The target was elongation factor Tu from Oceanospirillales.

Target sequence: MKHPSGYTIEDVIETGKQRRAQFDFDKFQPDFMGLVFLNADRGWPITSGVRPAHQVTSDILTSGEQMFFENDILMPGESARAYIKLLAPEYYPKSLSVGKEINMNSGGRVIGKVTILELYNEILLVGS

Starting minibinder sequence: STIVEIFTLANKYVTDPPEIEGKVVGALEDFKKTGDKEKFFKQMSEVMTKEDQIKLAKLLNQL

This is the structural model for those sequences.
């Protein structure tokens, strides 16, 4: 199967493998761990290290890097855990909580969701 | 806030091809670090619609 840009599924898997092998938790310093679900109607998988936009509130969309630590890629209709580092968490304090479900977007479209499993950056915690 | 509106507008254009994802996320990272409005506007203009370029310019002028 070929992506329209000439990218193959084998390229996607290899990219995911390399990014997982290079992953360093202490350098990455995730804001939270999430359960990432990719919508079944998505025509293409996502790789470890993908940086979709996250709908952290109804009014706020921000990019974040998703590092899957159990998977090289995430196939449509599947879920996997990822460490997630948001671009500018200080701009939206007190916006997240364990169990919150947020949309993730690409190309102006909702492509899946992220459920907060563990929250590490306390600036983001509701009620703090 | 104006900065959050700017980030949200630009993040509409984060998309899957790694080169486009890198362009938008990189522009946001650089803008957060430097505050360089003119560079950021030029970078985002390469991917944004004209309507959103106007919105972005107005938001940047409010900073």
């Amino acid at each position: 199967m070929k992506h329209p840009s000439g990218y193959t599924i084998e390229d996607v898997i290899e990219t995911g493998k390399q990014r997982r092998a290079q992953f360093d938790f202490d350098k990455f310093q995730p804001d939270f761990m999430g359960l990432v679900f990719l919508n079944a109607d998505r025509g293409w998988p996502i790789t470890s290290g993908v940086r979709p936009a996250h709908q952290v509130t109804s009014d706020i969309l921000t990019s974040g890097e998703q590092m899957f630590f159990e998977n090289d890629i995430l196939m449509p209709g599947e879920s996997a855990r990822a460490y997630i580092k948001l671009l500018a968490p200080e701009y939206y304090p007190k916006s997240l909580s364990v169990g919150k479900e947020i949309n993730m977007n690409s190309g102006g479209r909702v492509i899946g969701k992220v459920t907060i499993l563990e929250l590490y950056n306390e600036i983001l915690l509701v009620g703090s | 806030s104006t900065i959050v509106e700017i980030f949200t507008l630009a993040n509409k254009y984060v998309t899957d091809p790694p080169e486009i994802e890198g362009k938008v996320v990189g522009a946001l990272e650089d803008f957060k670090k430097t505050g360089d409005k003119e560079k950021f506007f030029k970078q985002m203009s390469e991917v944004m619609t004209k309507e959103d370029q106007i919105k972005l310019a107005k938001l940047l002028n409010q900073l």

All structures and changes in binding described here were computed by a model, and none was measured.

## Step 1: I3→V + T8→G

Predicted affinity following I3→V + T8→G turned out much lower. In the starting design, the first parent, I3 of helix 1 lay against target Y91, while T8 touched target L61 and hydrogen-bonded to its backbone. The mutant could not be placed reliably on the target. Glycine lacks threonine's hydroxyl and tends to loosen helices, a plausible cause, although the shorter valine may have contributed.

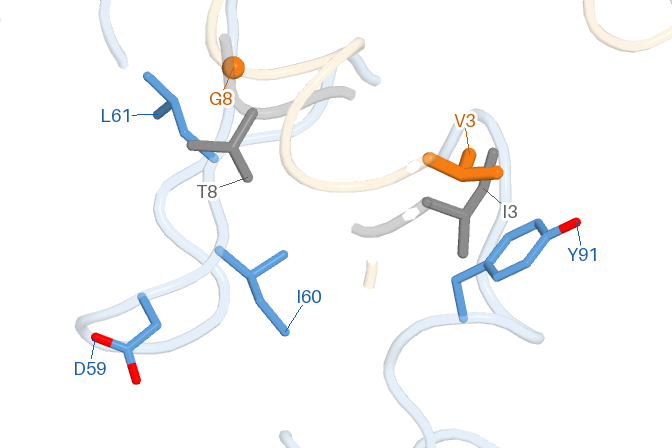
T8→G and I3→V, with old side chains in gray, new ones in orange, and target D59, I60, L61 and Y91 in blue. Only one of the repeated predictions is pictured each time, with dashes for its possible hydrogen bonds; a bond that most other predictions lack is treated as absent in the text.

## Step 2: F7→W + T15→Y

With F7→W + T15→Y, modelled binding moved in no clear direction, and the parent was kept. W7 preserved the phenylalanine's contacts with target L87, A88 and Y91 and added a hydrogen bond to target T62. In the binder's loop, Y15 rested on target G107, which threonine had only grazed. Binder K32, however, lost its hydrogen bond to the backbone of target L87, perhaps offsetting these gains.

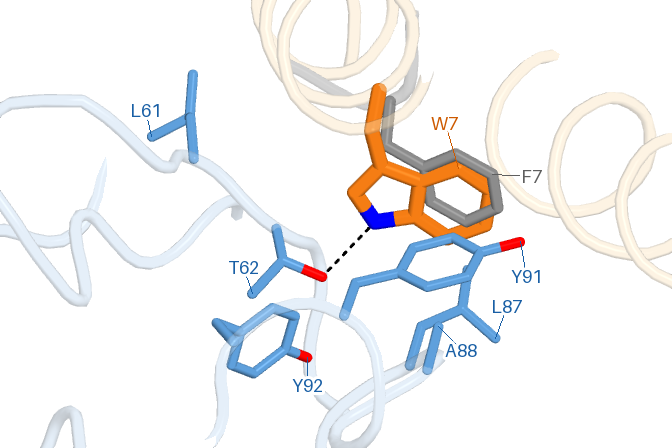
F7→W among target T62, L87, A88 and Y91.

## Step 3: P18→L + K32→F

Introducing P18→L + K32→F gave a decline in predicted binding. The parent's loop residue P18 had only brushed target Y7, whereas K32, in helix 2, had engaged target L87 and A88 and formed a salt bridge with target E90. No dependable complex emerged for the mutant. Phenylalanine cannot replace that charge pairing, though removing proline could also have altered the loop.

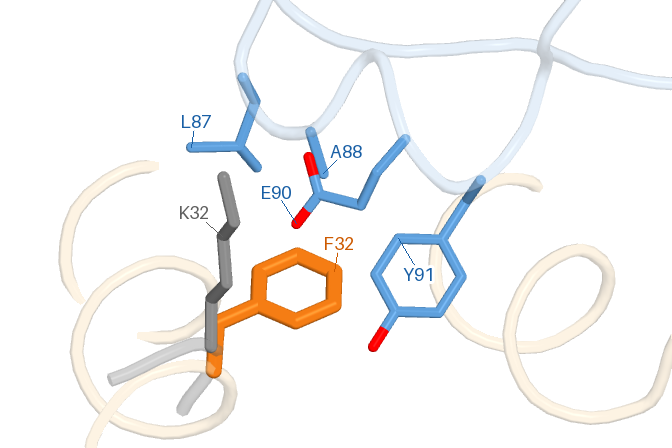
K32→F beside target L87, A88, E90 and Y91.

## Step 4: N11→A + L28→M

The mutant N11→A + L28→M was predicted to be affinity-enhancing and became the parent. In helix 1, A11 gave up asparagine's hydrogen bonds to the backbone of target L61 and S63 but stayed against target L61 and T62. M28 touched target L87, as leucine had. Elsewhere, binder D16 reached target H3 and binder V25 met target S63. A smaller residue at 11 may have let the surfaces settle together, but neither mutation was tested alone.

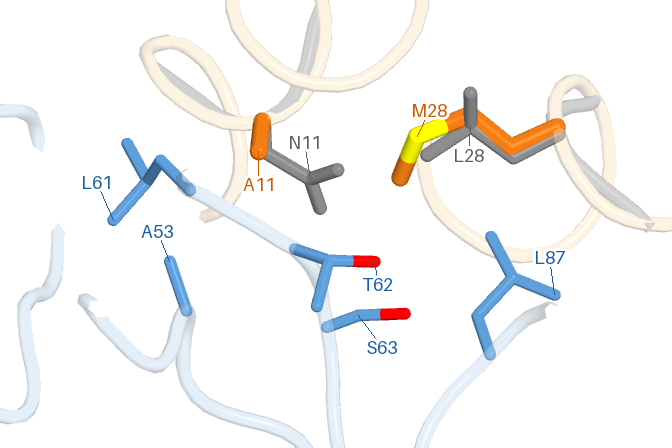
N11→A and L28→M with target L61, T62, S63 and L87.

## Step 5: T8→L + V14→I

Computed affinity after T8→L + V14→I came out far lower. Binder T8 had hydrogen-bonded to the backbone of target D59 and L61, which a leucine side chain cannot do. Loop residue V14 had sat against target P52, its backbone bonded to that of target G107. The mutant's position was uncertain, so lost hydrogen bonding and crowding by isoleucine both remained possible causes.

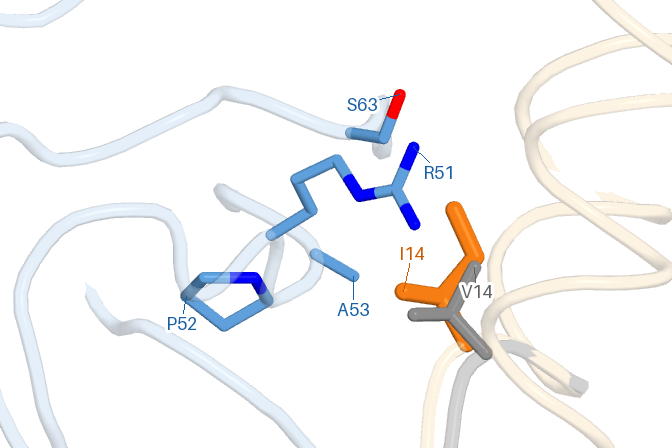
V14→I near target R51, P52, A53 and S63, with the mutant laid onto the parent's pose.

## Step 6: I3→L + V14→S + V25→A + E29→I

For I3→L + V14→S + V25→A + E29→I, the direction of predicted binding was steeply downward. In the parent, I3 had touched target Y91, V14 target P52, V25 target R51 and S63, and E29 target L87. The model found no convincing arrangement for the mutant. Exchanging the valines for serine and alanine removed nonpolar surface, which may have weakened the fit around target R51 and P52.

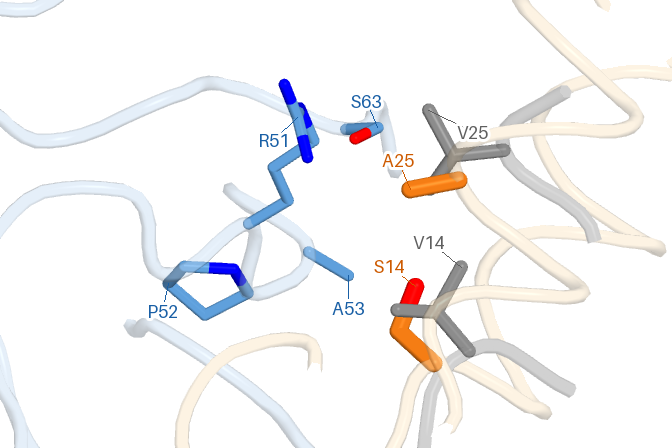
V14→S and V25→A with target R51, P52, A53 and S63.

## Step 7: A11→M + E29→P

Introducing A11→M + E29→P brought a large decline in expected binding. Binder A11 had fitted against target L61 and T62, and E29 against target L87, but the mutant had no well-defined placement. Methionine may have been too long for the space at 11, and proline, lacking a backbone amide hydrogen, probably disturbed helix 2.

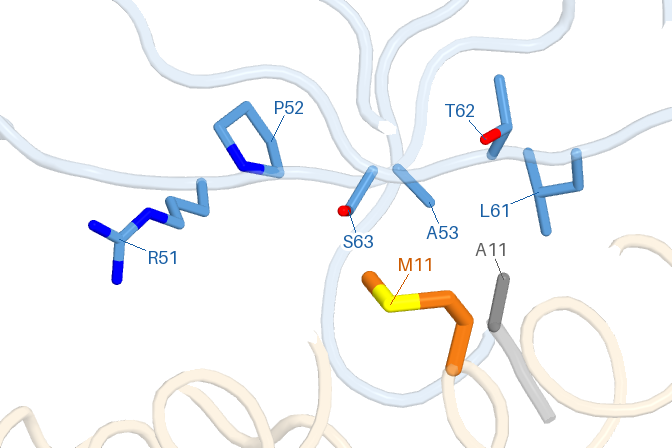
A11→M facing target A53, L61, T62 and S63.

## Step 8: V4→I + P17→D + P18→G + E19→I

The model classed V4→I + P17→D + P18→G + E19→I as strongly affinity-enhancing, and all four mutations were carried forward. Binder E19 had made no lasting contact, whereas I19 lay against target Y7, D11, V12 and T15. G18 exchanged proline's contact with target Y7 for a backbone hydrogen bond to target R19. D17 lost proline's contact with target S5 and only skimmed target H3 and P45.

In helix 1, I4 kept valine's contacts with target I60 and Y91, while T8 gained contact with target I60 and a backbone-to-backbone bond with target L61. Removing the prolines plausibly let the loop bring isoleucine to a largely nonpolar patch, though the gain belonged to the whole set.

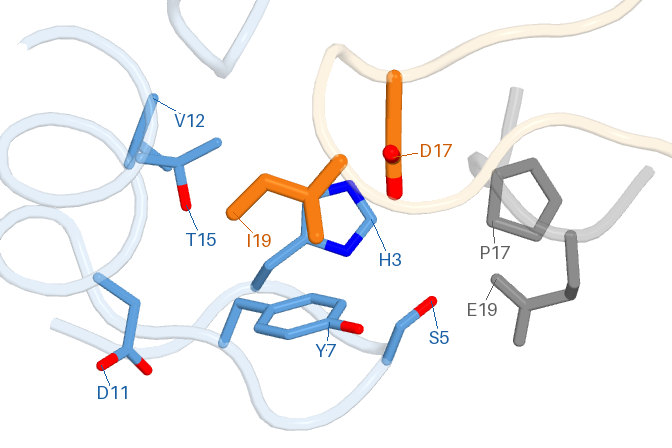
E19→I and P17→D near target H3, S5, Y7, D11, V12 and T15, with the old binder laid onto the new pose.

## Step 9: I4→L + T8→F + G18→Y + K32→Y

Predicted affinity following I4→L + T8→F + G18→Y + K32→Y turned out lower. Binder L4 added contact with target Y92, and F8 covered target D59, I60 and L61 without threonine's hydrogen bonds. Y18 reached target V12, P45, T47 and V50 but lost the bond to target R19. Y32 replaced the salt bridge to target E90 with a hydrogen bond. The added packing apparently did not repay the polar interactions given up.

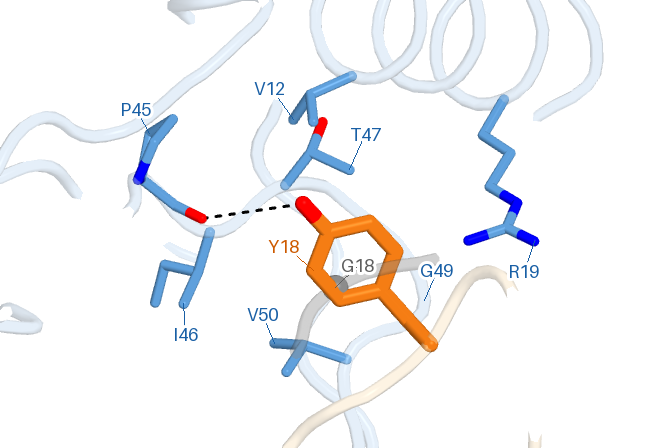
G18→Y among target V12, R19, P45, T47 and V50.

## Step 10: A11→D + D16→E + E21→Q + K32→E

With A11→D + D16→E + E21→Q + K32→E, modelled binding went sharply downward. The parent's D16 had hydrogen-bonded to target R51 and S106, while E21 and K32 had formed salt bridges with target R51 and E90, respectively. The mutant yielded no trustworthy complex. Likely liabilities included a charge pressed against target L61 and T62 in place of A11, a neutralized partner for target R51, and an acid facing target E90.

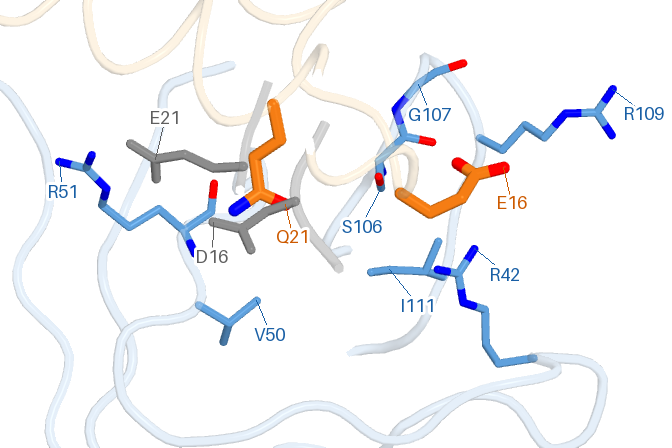
D16→E and E21→Q near target R42, V50, R51 and S106, with the mutant superposed on the parent's pose.

## Step 11: T8→D + M28→V

Introducing T8→D + M28→V produced a steep decline in predicted binding. Binder T8 had bonded to the backbone of target D59 and L61, and M28 had leaned on target L87. How the mutant would sit was unresolved. Aspartate cannot donate a hydrogen bond as threonine does and may have been repelled by target D59, while valine may have fallen short of target L87.

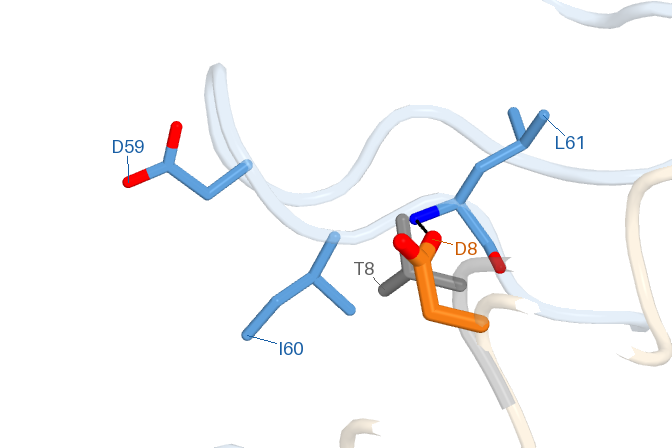
T8→D beside target D59, I60 and L61.

## Step 12: A11→D + G18→P + E29→A + K32→Y

The mutant A11→D + G18→P + E29→A + K32→Y was computed to be strongly affinity-reducing. It could not be positioned with confidence, but the parent's contacts suggested reasons. Aspartate again put a charge where A11 met target L61 and T62, and proline restricted the backbone where G18 bonded to target R19. The other mutations removed the salt-bridge partners of target R51 and E90 from helix 2.

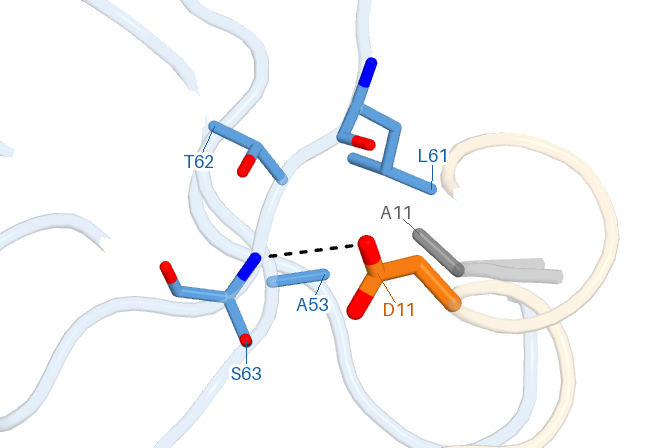
A11→D facing target A53, L61, T62 and S63.

## Step 13: T15→D + I20→T

Predicted affinity after T15→D + I20→T came out higher, making this the new parent. Binder T15 had only grazed target S106 and G107, whereas D15 hydrogen-bonded to the serine and rested on the glycine. T20 kept isoleucine's contact with target Y7. Target R51 gained a salt bridge with binder D16 and lost one with binder E21. Aspartate seemed well suited to accept a bond from the serine, although its effect was not separated from that of T20.

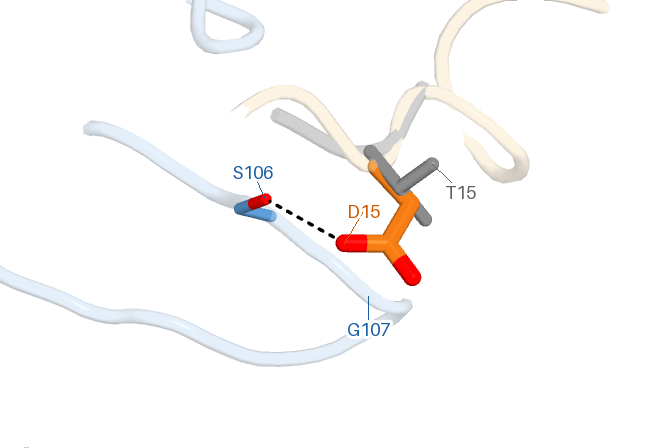
T15→D next to target S106 and G107.

## Step 14: I3→Y + K12→R + D17→E + G22→R

For I3→Y + K12→R + D17→E + G22→R, the direction of computed binding was downward. Binder Y3 still touched target Y91, and R12 stayed as peripheral as lysine. E17 traded aspartate's hydrogen bond with target Y7 for a salt bridge to target R42. Where glycine had scarcely met the target, R22 bonded to the backbone of target G49 but brought its positive charge near target R19 and R51. That repulsion may have outweighed the new bonds.

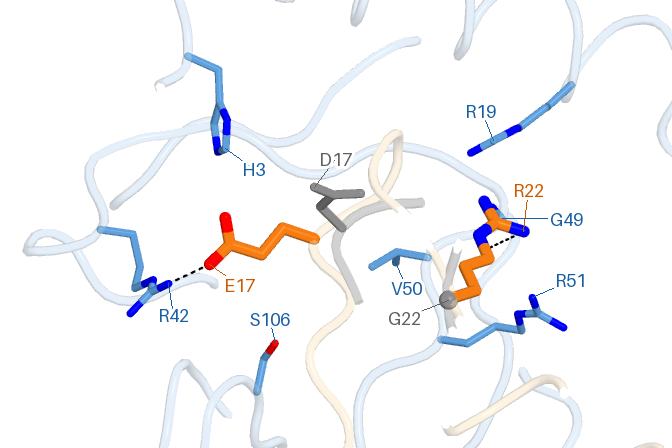
D17→E and G22→R with target R19, R42, G49 and R51.

## Step 15: D15→A + I19→D

Introducing D15→A + I19→D led to a large decline in modelled binding. Binder A15 lost the hydrogen bond to target S106, and D19 made no stable contact where isoleucine had lain on target Y7, V12 and T15. Glutamate at 19 had been similarly disengaged, suggesting that this patch preferred a hydrophobic side chain, though the loss at 15 could also have mattered.

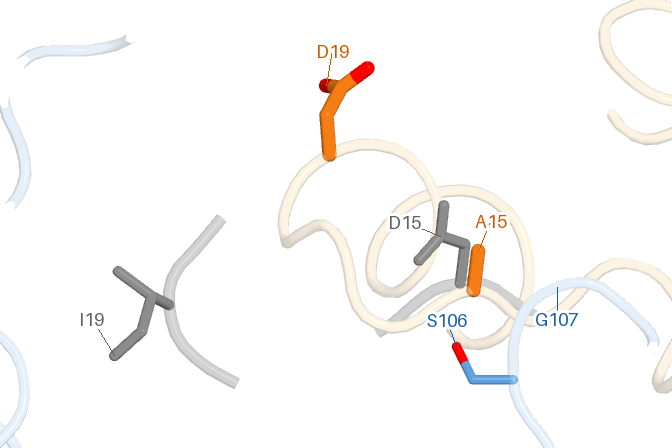
I19→D and D15→A with target S106 and G107, the old binder laid onto the new pose.

## Step 16: I3→E + T8→A + M28→R + K32→F

The prediction for I3→E + T8→A + M28→R + K32→F was strongly affinity-reducing. No reliable binding geometry was found. Charges had replaced I3 and M28, the binder's nonpolar contacts with target Y91 and L87. Gone too were the hydroxyl that bonded to target L61 and the lysine that paired with target E90. Any of these changes could have contributed.

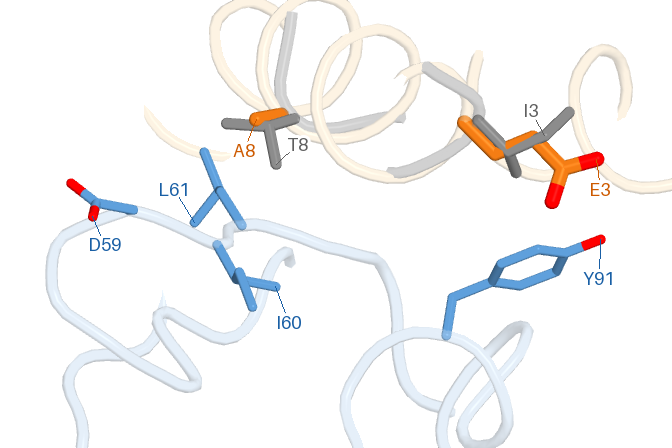
T8→A and I3→E near target D59, I60, L61 and Y91, with the mutant laid onto the parent's pose.

## Step 17: I4→V + E29→R

Expected affinity following I4→V + E29→R turned out much lower. Binder V4 still touched target I60 and Y91 but no longer reached target Y92. R29 lay against target L87 in place of glutamate's salt bridge to target R51, and binder D16 also lost its hold on that arginine. Reduced packing and the disruption around target R51 were both plausible causes.

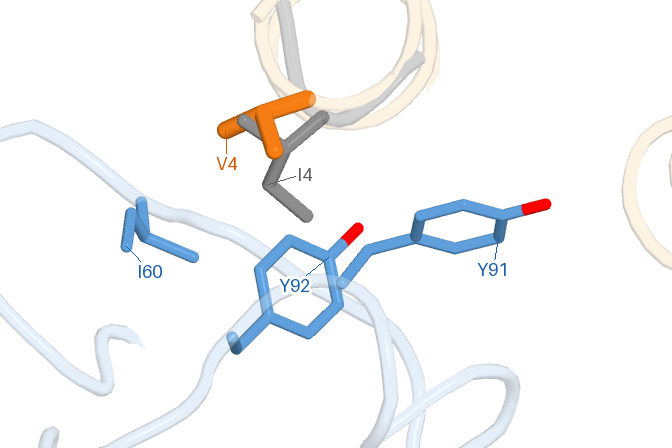
I4→V against target I60, Y91 and Y92.

## Step 18: T8→K + G18→W + V25→D + K32→V

With T8→K + G18→W + V25→D + K32→V, predicted binding fell steeply. The mutant's contacts could not be assigned. Lysine probably could not reproduce the close fit of T8 on target I60 and L61, and tryptophan may have distorted the loop where G18 bonded to target R19. Aspartate put a charge where V25 had met target R51 and S63, and V32 could not pair with target E90.

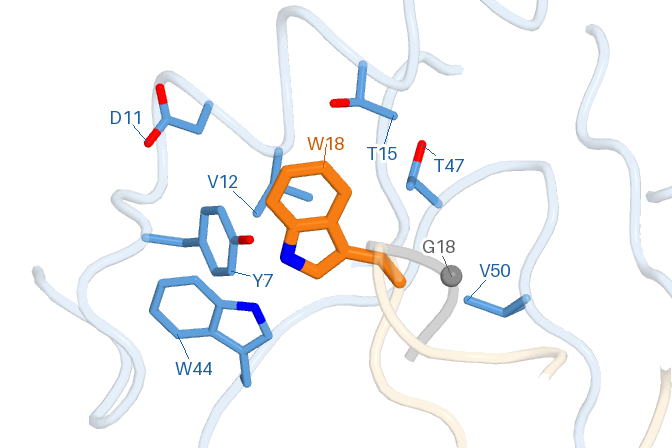
G18→W among target Y7, V12, T15, W44, T47 and V50.

## The resulting design

The best design was that of step 13, which carried V4→I + N11→A + T15→D + P17→D + P18→G + E19→I + I20→T + L28→M. Its interface was modelled with confidence, and it was predicted to bind far better than the starting design.

Final sequence: STIIEIFTLAAKYVDDDGITEGKVVGAMEDFKKTGDKEKFFKQMSEVMTKEDQIKLAKLLNQL

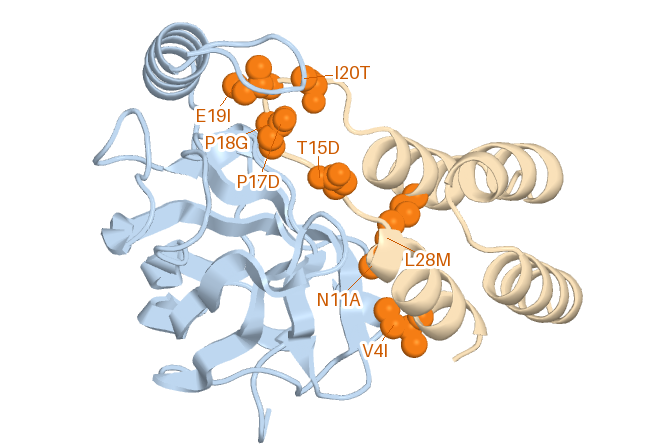
The whole final complex, with the target in pale blue, the binder in pale orange and side chains that differ from the start as orange spheres.

## What the predictions favored

Because mutations always came in groups, the preferences at single positions were inferences. In binder helix 1, the predictions favored hydrophobic residues at 3, 4 and 7 against target I60, L87, A88, Y91 and Y92, with tryptophan apparently tolerated at 7. They favored threonine at 8, bonded to the backbone of target L61, and a small, uncharged residue at 11. Every mutant that replaced T8 was predicted to bind less well.

In the binder's loop, they favored valine at 14 against target P52 and A53, and aspartates at 15, 16 and 17 toward target S106, R51 and Y7, respectively. Glycine at 18 accompanied a hydrophobic residue at 19 on target Y7, V12 and T15. In helix 2, they favored nonpolar residues at 25 and 28, an acid at 29 for target R51, and lysine at 32 for target E90.

The binder changes they argued against were large or charged residues at 11, bulky ones at 18, charges at 3, 19, 25 or 28, proline within helix 2, and arginine at 22 or 29, near the positive charge of target R51.